# Fitting a helical minibinder to FliJ

This site on the flagellar protein FliJ posed a mixed chemical problem: its helices presented acidic side chains, which need water or polar partners, alongside tryptophans and leucines, which favor burial. A 78-residue minibinder had to accommodate both.

Target sequence: MKNLEDLNALTQMKYQKEQQVLQVFLKREEKLRDDLAELRQQEEDGRSLGFDDANASKALGSDVLWAKWLSKARNALNYELAQVMVQKEAHLQRVRQAYGKVLVSDTLSASHKAQISSKRQKRNLENVLEHFKFRQI

Starting binder: DLRRLLRNMRRPARFALRIAGSPDDIRDFIRAFKAHFLSILRSIAERDGGDSREARREVRRLRRAVERLARDLERRLR

Here is the predicted structure of the unmutated complex.
Amino acid sequence: MKNLEDLNALTQMKYQKEQQVLQVFLKREEKLRDDLAELRQQEEDGRSLGFDDANASKALGSDVLWAKWLSKARNALNYELAQVMVQKEAHLQRVRQAYGKVLVSDTLSASHKAQISSKRQKRNLENVLEHFKFRQI
Amino acid sequence: DLRRLLRNMRRPARFALRIAGSPDDIRDFIRAFKAHFLSILRSIAERDGGDSREARREVRRLRRAVERLARDLERRLR
């Protein structure tokens, strides 16, 4: 087993996994923000259909129920968005930690390869010197 | 403007189904939805020609569409 090569592969896999999990929350955040924008548009569309304060008879029931439903929907979406943003932050930290381990693993692998190369050069030189020594005798 | 009103009814309905946490949430939506859009139709009929045969026919057509959409939502609760 090439210890450092296997470690490097594991850190890369962990980083990719954490990125995939983070992506789930990023997509959910985007969808929730799109939903809130759509809800805001529906509130504005209701005004353009002639729902203004000048028509006091609207307040007797139908507009109250509708306004309550829109408010409830907005609160539910904001609550879920807040929960998703907490999860997103937590997973951002996990991605950062996993990436840090990739950087350490890359550095160790590069350092190890340099040591192996240096030892080979030294061993090759020793072999040449030993070969030259036999020839002289 | 039937197409515009129908679009303004369908989007909230799809949205309500997606965000609802319980069947009671959908029942509350259906109640508010019917009250809201039937009130709009009543106001249109009173303002633009409650005496016009064509206006009354259009309002009846839209009213049936509102009720049909509400029934469709109720069936999806099952």
């Amino acid at each position: 087993m090439k210890n450092l090569e296997d470690l490097n592969a594991l850190t890369q896999m962990k980083y990719q996994k954490e990125q995939q999990v983070l992506q789930v929350f990023l997509k959910r955040e985007e969808k929730l923000r799109d939903d809130l924008a759509e809800l805001r548009q529906q509130e504005e569309d209701g005004r353009s259909l002639g729902f203004d304060d000048a028509n006091a008879s609207k307040a007797l029931g139908s507009d109250v129920l509708w306004a309550k439903w829109l408010s409830k929907a907005r609160n539910a979406l904001n609550y879920e968005l807040a929960q998703v943003m907490v999860q997103k932050e937590a997973h951002l930290q996990r991605v950062r930690q996993a990436y840090g381990k990739v950087l350490v693993s890359d550095t160790l692998s590069a350092s190890h390869k340099a040591q192996i190369s240096s030892k080979r050069q030294k061993r090759n030189l020793e072999n040449v010197l030993e070969h030259f020594k036999f020839r002289q005798i | 403007d039937l197409r515009r009103l129908l679009r303004n009814m369908r989007r909230p309905a799809r949205f309500a189904l997606r965000i609802a946490g319980s069947p009671d949430d959908i029942r509350d939506f259906i109640r508010a939805f019917k009250a809201h859009f039937l009130s709009i139709l009543r106001s249109i009929a009173e303002r633009d020609g409650g005496d016009s045969r064509e206006a009354r026919r259009e309002v009846r057509r839209l009213r049936r569409a509102v009720e049909r959409l509400a029934r469709d939502l109720e069936r999806r609760l099952r």

The effect of each substitution was inferred from computed complexes, so neither structures nor outcomes were measured. Each design was made from, and compared with, the best one so far, called the template.

## The helix 1 face and the middle of helix 2

Predicted affinity after F15S turned out about unchanged. In binder helix 1, Phe15 had rested against target Asp35, Leu39 and Leu77, whereas serine touched Glu38. Binder Ile19 picked up Leu39 and Leu77, perhaps compensating for the missing ring. The starting binder remained the template.

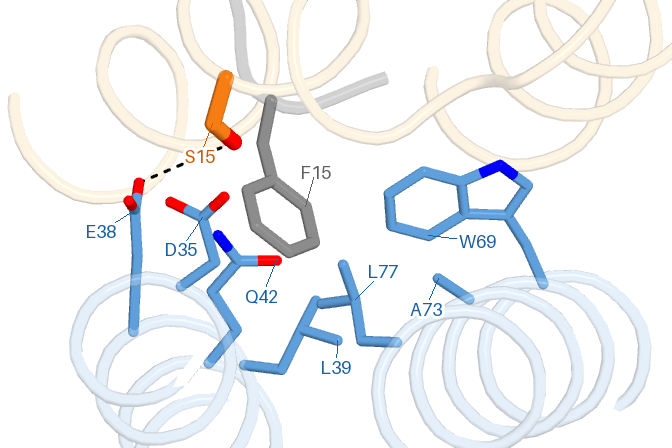
F15S near target Asp35, Glu38, Leu39 and Leu77, with the old side chain gray, the new one orange and target residues blue. Each close-up shows one of several predicted models, with close polar atoms joined by dashes; the text goes by what most predictions agree on, which may be fewer bonds.

R31P, in helix 2, strengthened the modelled interaction and was carried forward. Arginine and proline both only grazed target Leu65, so the contacts did not explain the gain.

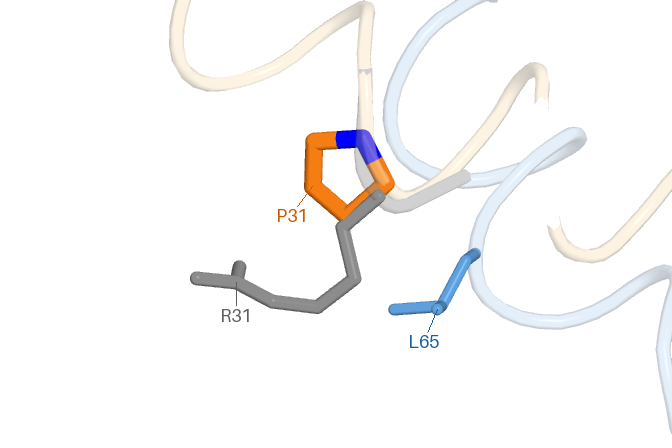
R31P beside target Leu65.

The F29Y variant's predicted engagement fell sharply, and it was dropped. Binder Phe29 had nestled against target Trp66 and Trp69, but the tyrosine variant could not be placed reliably. Tyrosine adds only a hydroxyl, which may have lacked room or a polar partner there.

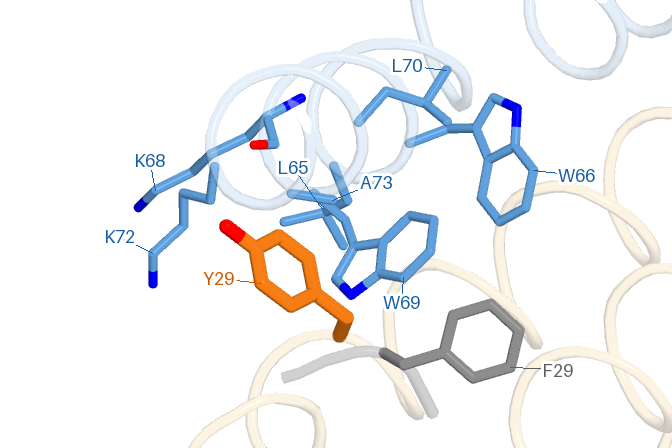
F29Y laid onto the earlier pose, near target Trp66 and Trp69.

Following P12A, the target was predicted to be bound far better, making this the new template. Binder Pro12 had leaned on target Gln42 and Trp66, which alanine only brushed, while binder Arg4 gained contact with target Leu49. Since proline lacks the backbone NH that helices use for hydrogen bonding, a more regular helix 1 plausibly mattered more than local contact.

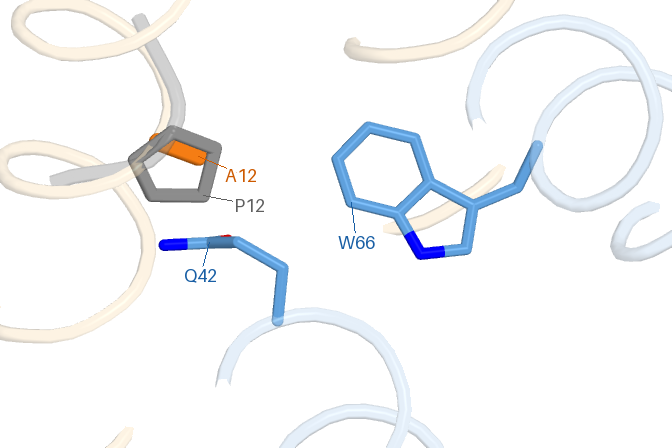
P12A beside target Gln42 and Trp66.

## The flanks of the interface

Computed affinity after R4T, N8Y, A35H and I40G was about the same, so the template stood. Binder Tyr8 spread across target Gln42, Asp45, Gly46, Leu49 and Phe51, and His35 hydrogen-bonded to the target's Ser62 backbone. However, binder position 4 lost its bond to target Ser48, and Gly40 gave up packing against target Leu49 and Gly50. Gains and losses may have cancelled.

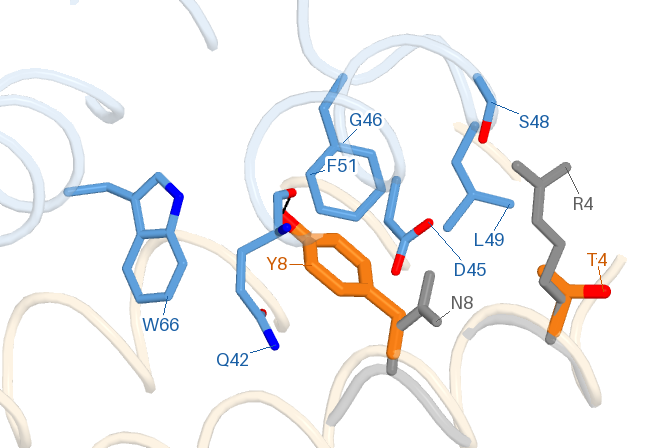
N8Y and R4T near target Gln42, Asp45, Ser48 and Leu49.

Together, R4I, A32S, F37L and S39R greatly weakened the predicted interaction and were discarded. In the template, binder Arg4 and Ser39 had hydrogen-bonded to target Ser48 and Ser62, respectively, and Ala32 had sat against target Leu65 and Trp66. No dependable pose emerged, and no single substitution could be blamed.

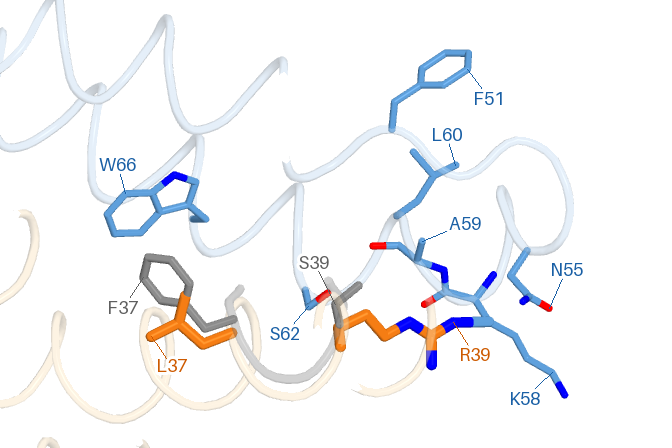
S39R and F37L with target residues including Ser62 and Trp66.

The R18F variant's modelled engagement faded severely. Binder Arg18 had formed a salt bridge with target Asp35, despite lying near positively charged Lys31. Phenylalanine merely lay against that lysine, suggesting that the bridge was worth more than relief from repulsion. Arginine stayed.

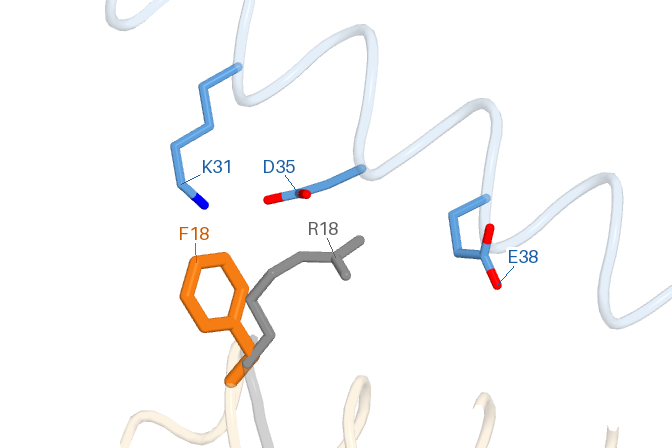
R18F near target Lys31, Asp35 and Glu38.

## The acidic helix and its hydrophobic neighbors

With R11K, F15I, F29H and I40A, binding was expected to be far worse than the template's, and none was kept. Binder Lys11 preserved the salt bridge to target Glu38, but Ile15 lost target Trp69, His29 lost Trp66, and Ala40 scarcely reached Leu49. Thinner hydrophobic packing was a plausible combined cause.

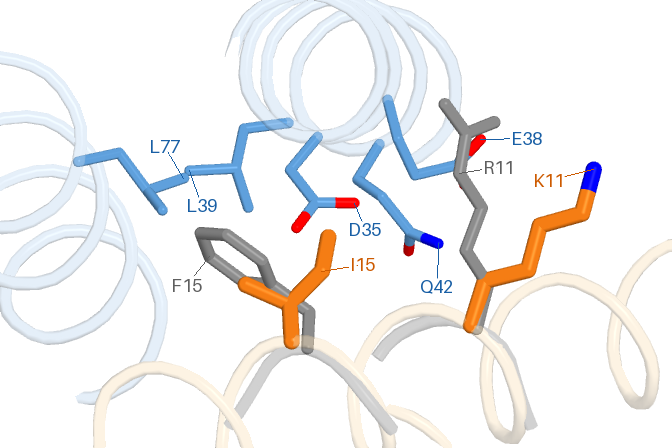
F15I and R11K near target Asp35, Glu38 and Leu39, with the old binder laid onto the new pose.

Predicted affinity following N8S, F15L, D24E and S43N turned out higher, and all four entered the template. Binder Ser8 hydrogen-bonded to target Gln42 and Asp45, where asparagine had only packed against Asp45 and Leu49. Binder Leu15 retained target Asp35, Glu38 and Leu39 while releasing Trp69. In helix 2, Asn43 kept serine's bond to the target's Gly50 backbone, Glu24 made no lasting contact, and Phe37 settled against target Trp66. The new hydrogen bonds may have helped, but their effect was not isolated.

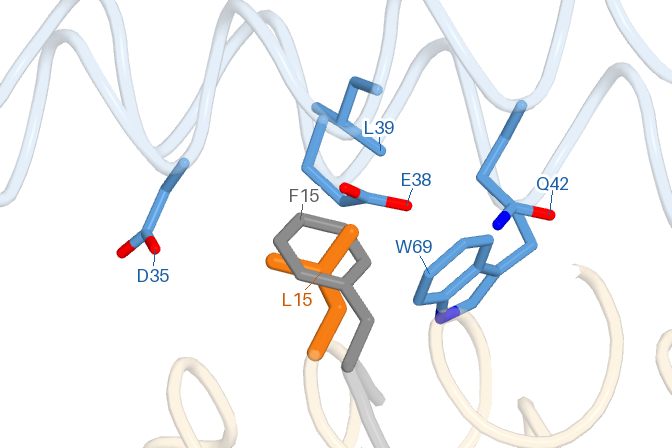
F15L near target Asp35, Glu38, Leu39 and Trp69.

The combination D1L, A55L, V59I and L62A left the computed interaction essentially alone and was not adopted. Binder Leu1 made fuller contact with target Leu49 than aspartate had, while the three helix 3 positions stayed out of the interface. Packing from a potentially mobile terminus may have been worth little.

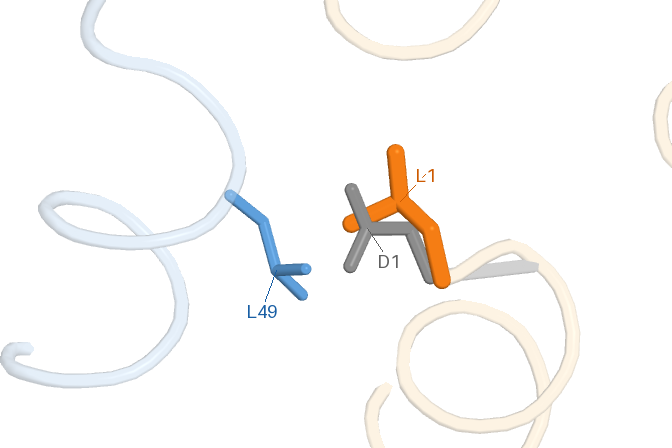
D1L beside target Leu49.

The F29K variant's predicted engagement dropped steeply, so phenylalanine stayed. Binder Lys29 reached target Trp69 but not Trp66, and binder Ala32 also lost Trp66. The salt bridge from binder Asp28 to target Lys72 disappeared too. Alongside the tyrosine and histidine designs, this suggested that the tryptophans favored a wholly nonpolar ring.

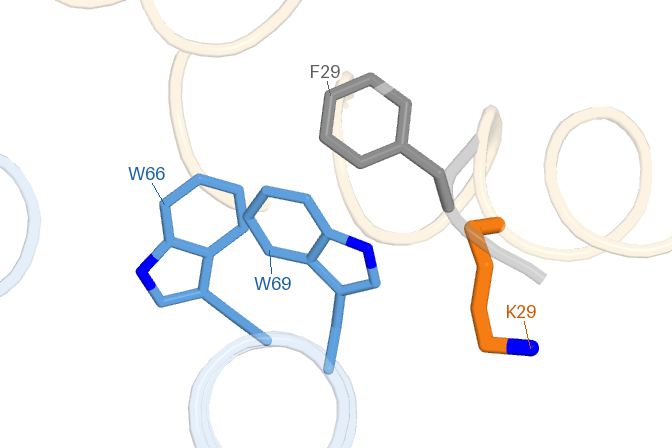
F29K beside target Trp66 and Trp69.

Following R11S, the target was modelled as less well bound, and the template was retained. Binder Arg11 had both lain along target Glu38 and paired with its charge. Serine offered only a hydrogen bond, probably being too short to replace the packing.

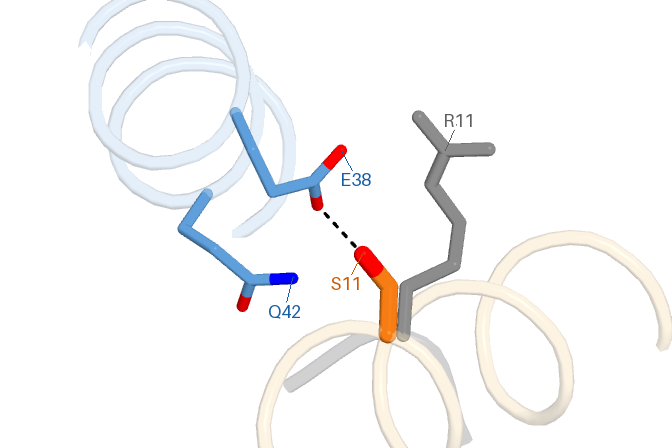
R11S near target Glu38 and Gln42.

## Along the helix 2 face

Computed affinity after R4Q, D28N, F37V and R47Y was lower, and the set was rejected. Binder Gln4 lost the hydrogen bond to target Ser48, Asn28 the salt bridge to Lys72, and Tyr47 the bond to Leu49's backbone. Binder Val37 also fell short of target Trp66. Any of these losses could have contributed.

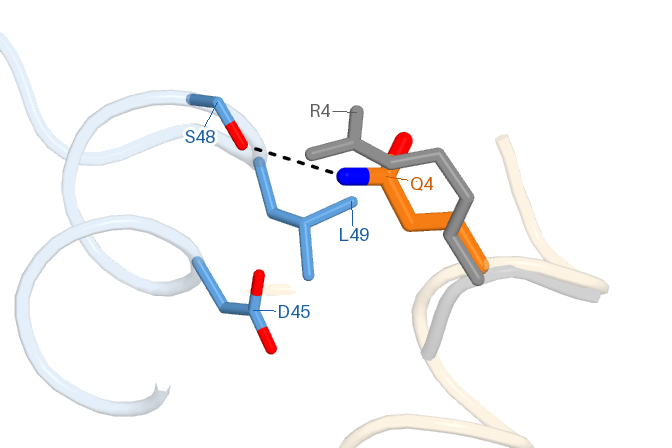
R4Q near target Asp45, Ser48 and Leu49.

D28P, F29H, I40V and I44V together greatly weakened the modelled interaction and were set aside. Binder Pro28 gave up target Lys72, and His29 again missed Trp66. Binder Val40 kept target Leu49 but lost Gly50, while position 44 remained marginal. Proline might also have strained the helix, although it had been beneficial at position 31.

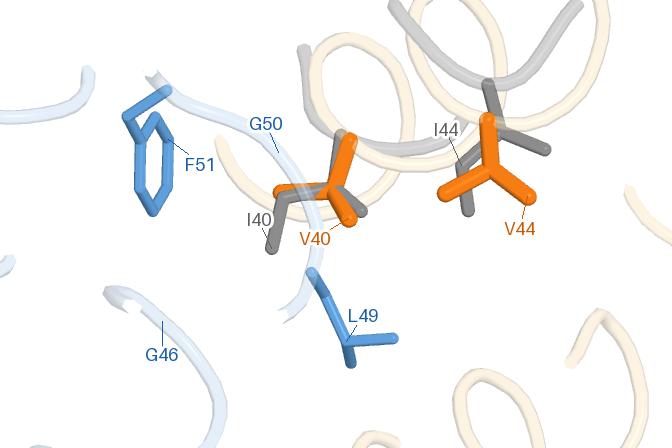
I40V and I44V near target Leu49, Gly50 and Phe51.

## Opposite target Glu38

With R11W, A12S, I19M and A35L, predicted engagement faded, leaving the template in place. Binder Trp11 traded the Glu38 salt bridge for broad packing and a hydrogen bond to target Asp35. Binder Ser12 met target Trp69, Met19 moved to Ala73 and Ala76, and Leu35 pressed on Ser62. But the binder shifted, and its Arg4 and Leu5 lost their hold on the target's Ser48–Leu49 patch, possibly outweighing the new contacts.

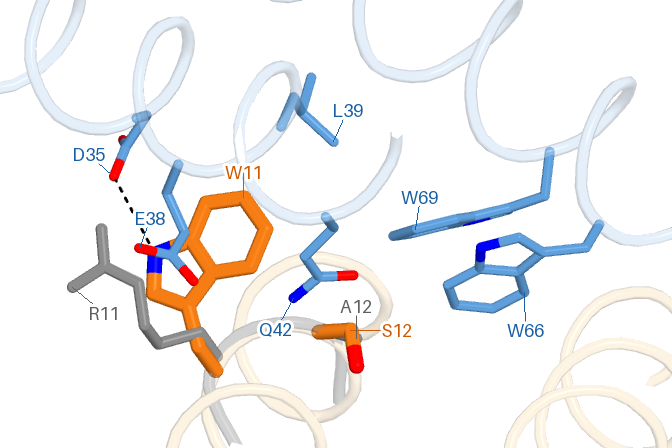
R11W and A12S near target Asp35, Glu38 and Trp69, with the old binder laid onto the new pose.

Following R11Q, the target was expected to be bound about as well as by the template, which was kept. Binder Gln11 packed against and hydrogen-bonded to target Glu38 and Gln42, while binder Arg18 took up a salt bridge to Glu38. Charge at position 11 therefore seemed replaceable.

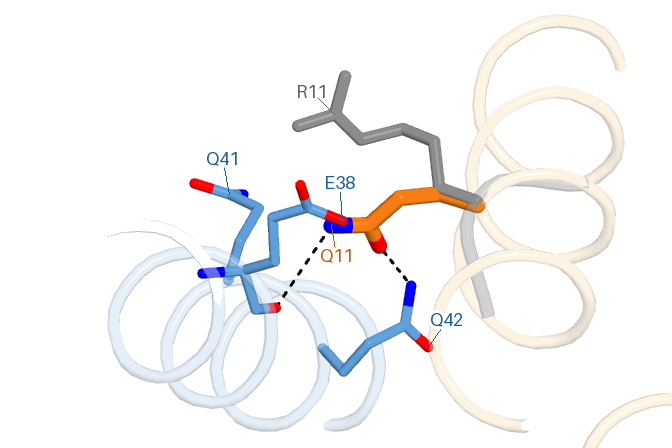
R11Q near target Glu38, Gln41 and Gln42.

Predicted affinity after R11Y turned out lower, so arginine remained. Binder Tyr11 still touched target Glu38 but exchanged the salt bridge for a hydrogen bond to Asp35. As in the tryptophan design, the binder moved, and its Arg4 and Leu5 left the target's Ser48–Leu49 patch. A bulky ring here may have displaced helix 1.

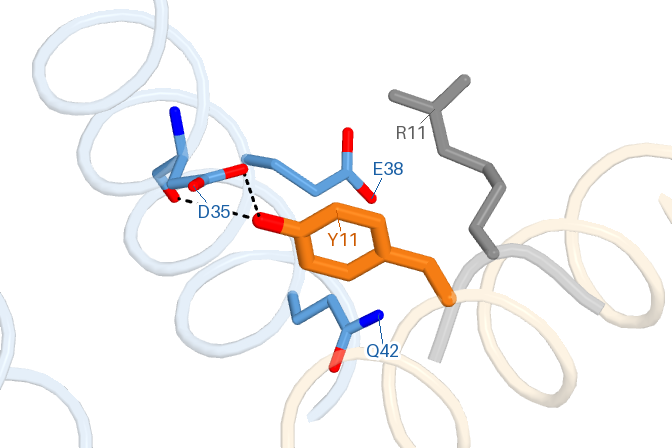
R11Y near target Asp35, Glu38 and Gln42.

## The whole interface

The best design carried N8S, P12A, F15L, D24E, R31P and S43N. It had a confidently modelled interface and was predicted to bind far better than the start.

Final binder: DLRRLLRSMRRAARLALRIAGSPEDIRDFIPAFKAHFLSILRNIAERDGGDSREARREVRRLRRAVERLARDLERRLR

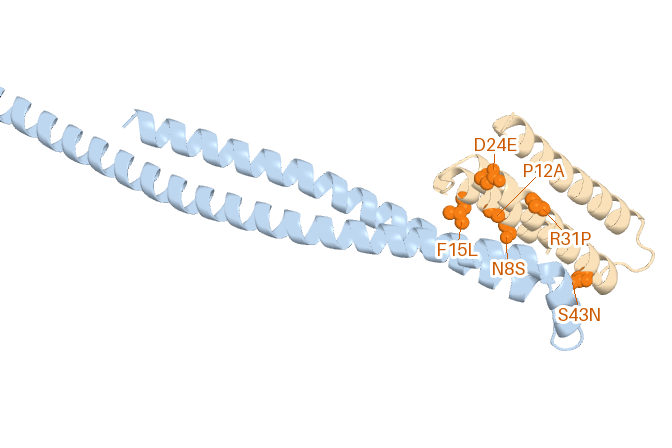
The final complex, with the target pale blue, the binder pale orange and side chains differing from the start as orange spheres.

In binder helix 1, the predictions favored alanine over proline at 12, a long polar side chain at 11 facing target Glu38, and arginine at 18 paired with target Asp35. Serine at 8 and leucine at 15 belonged to a beneficial group, although position 15 also tolerated serine.

In helix 2, they favored phenylalanine at 29 against target Trp66 and Trp69, with binder Ala32, His36 and Phe37 also meeting Trp66. With less direct evidence, they supported an acid at 28 for target Lys72, and binder Arg4, Leu5 and Ile40 around target Leu49. They argued against polar or charged groups at 29, phenylalanine at 18, and either serine or a bulky aromatic ring at 11.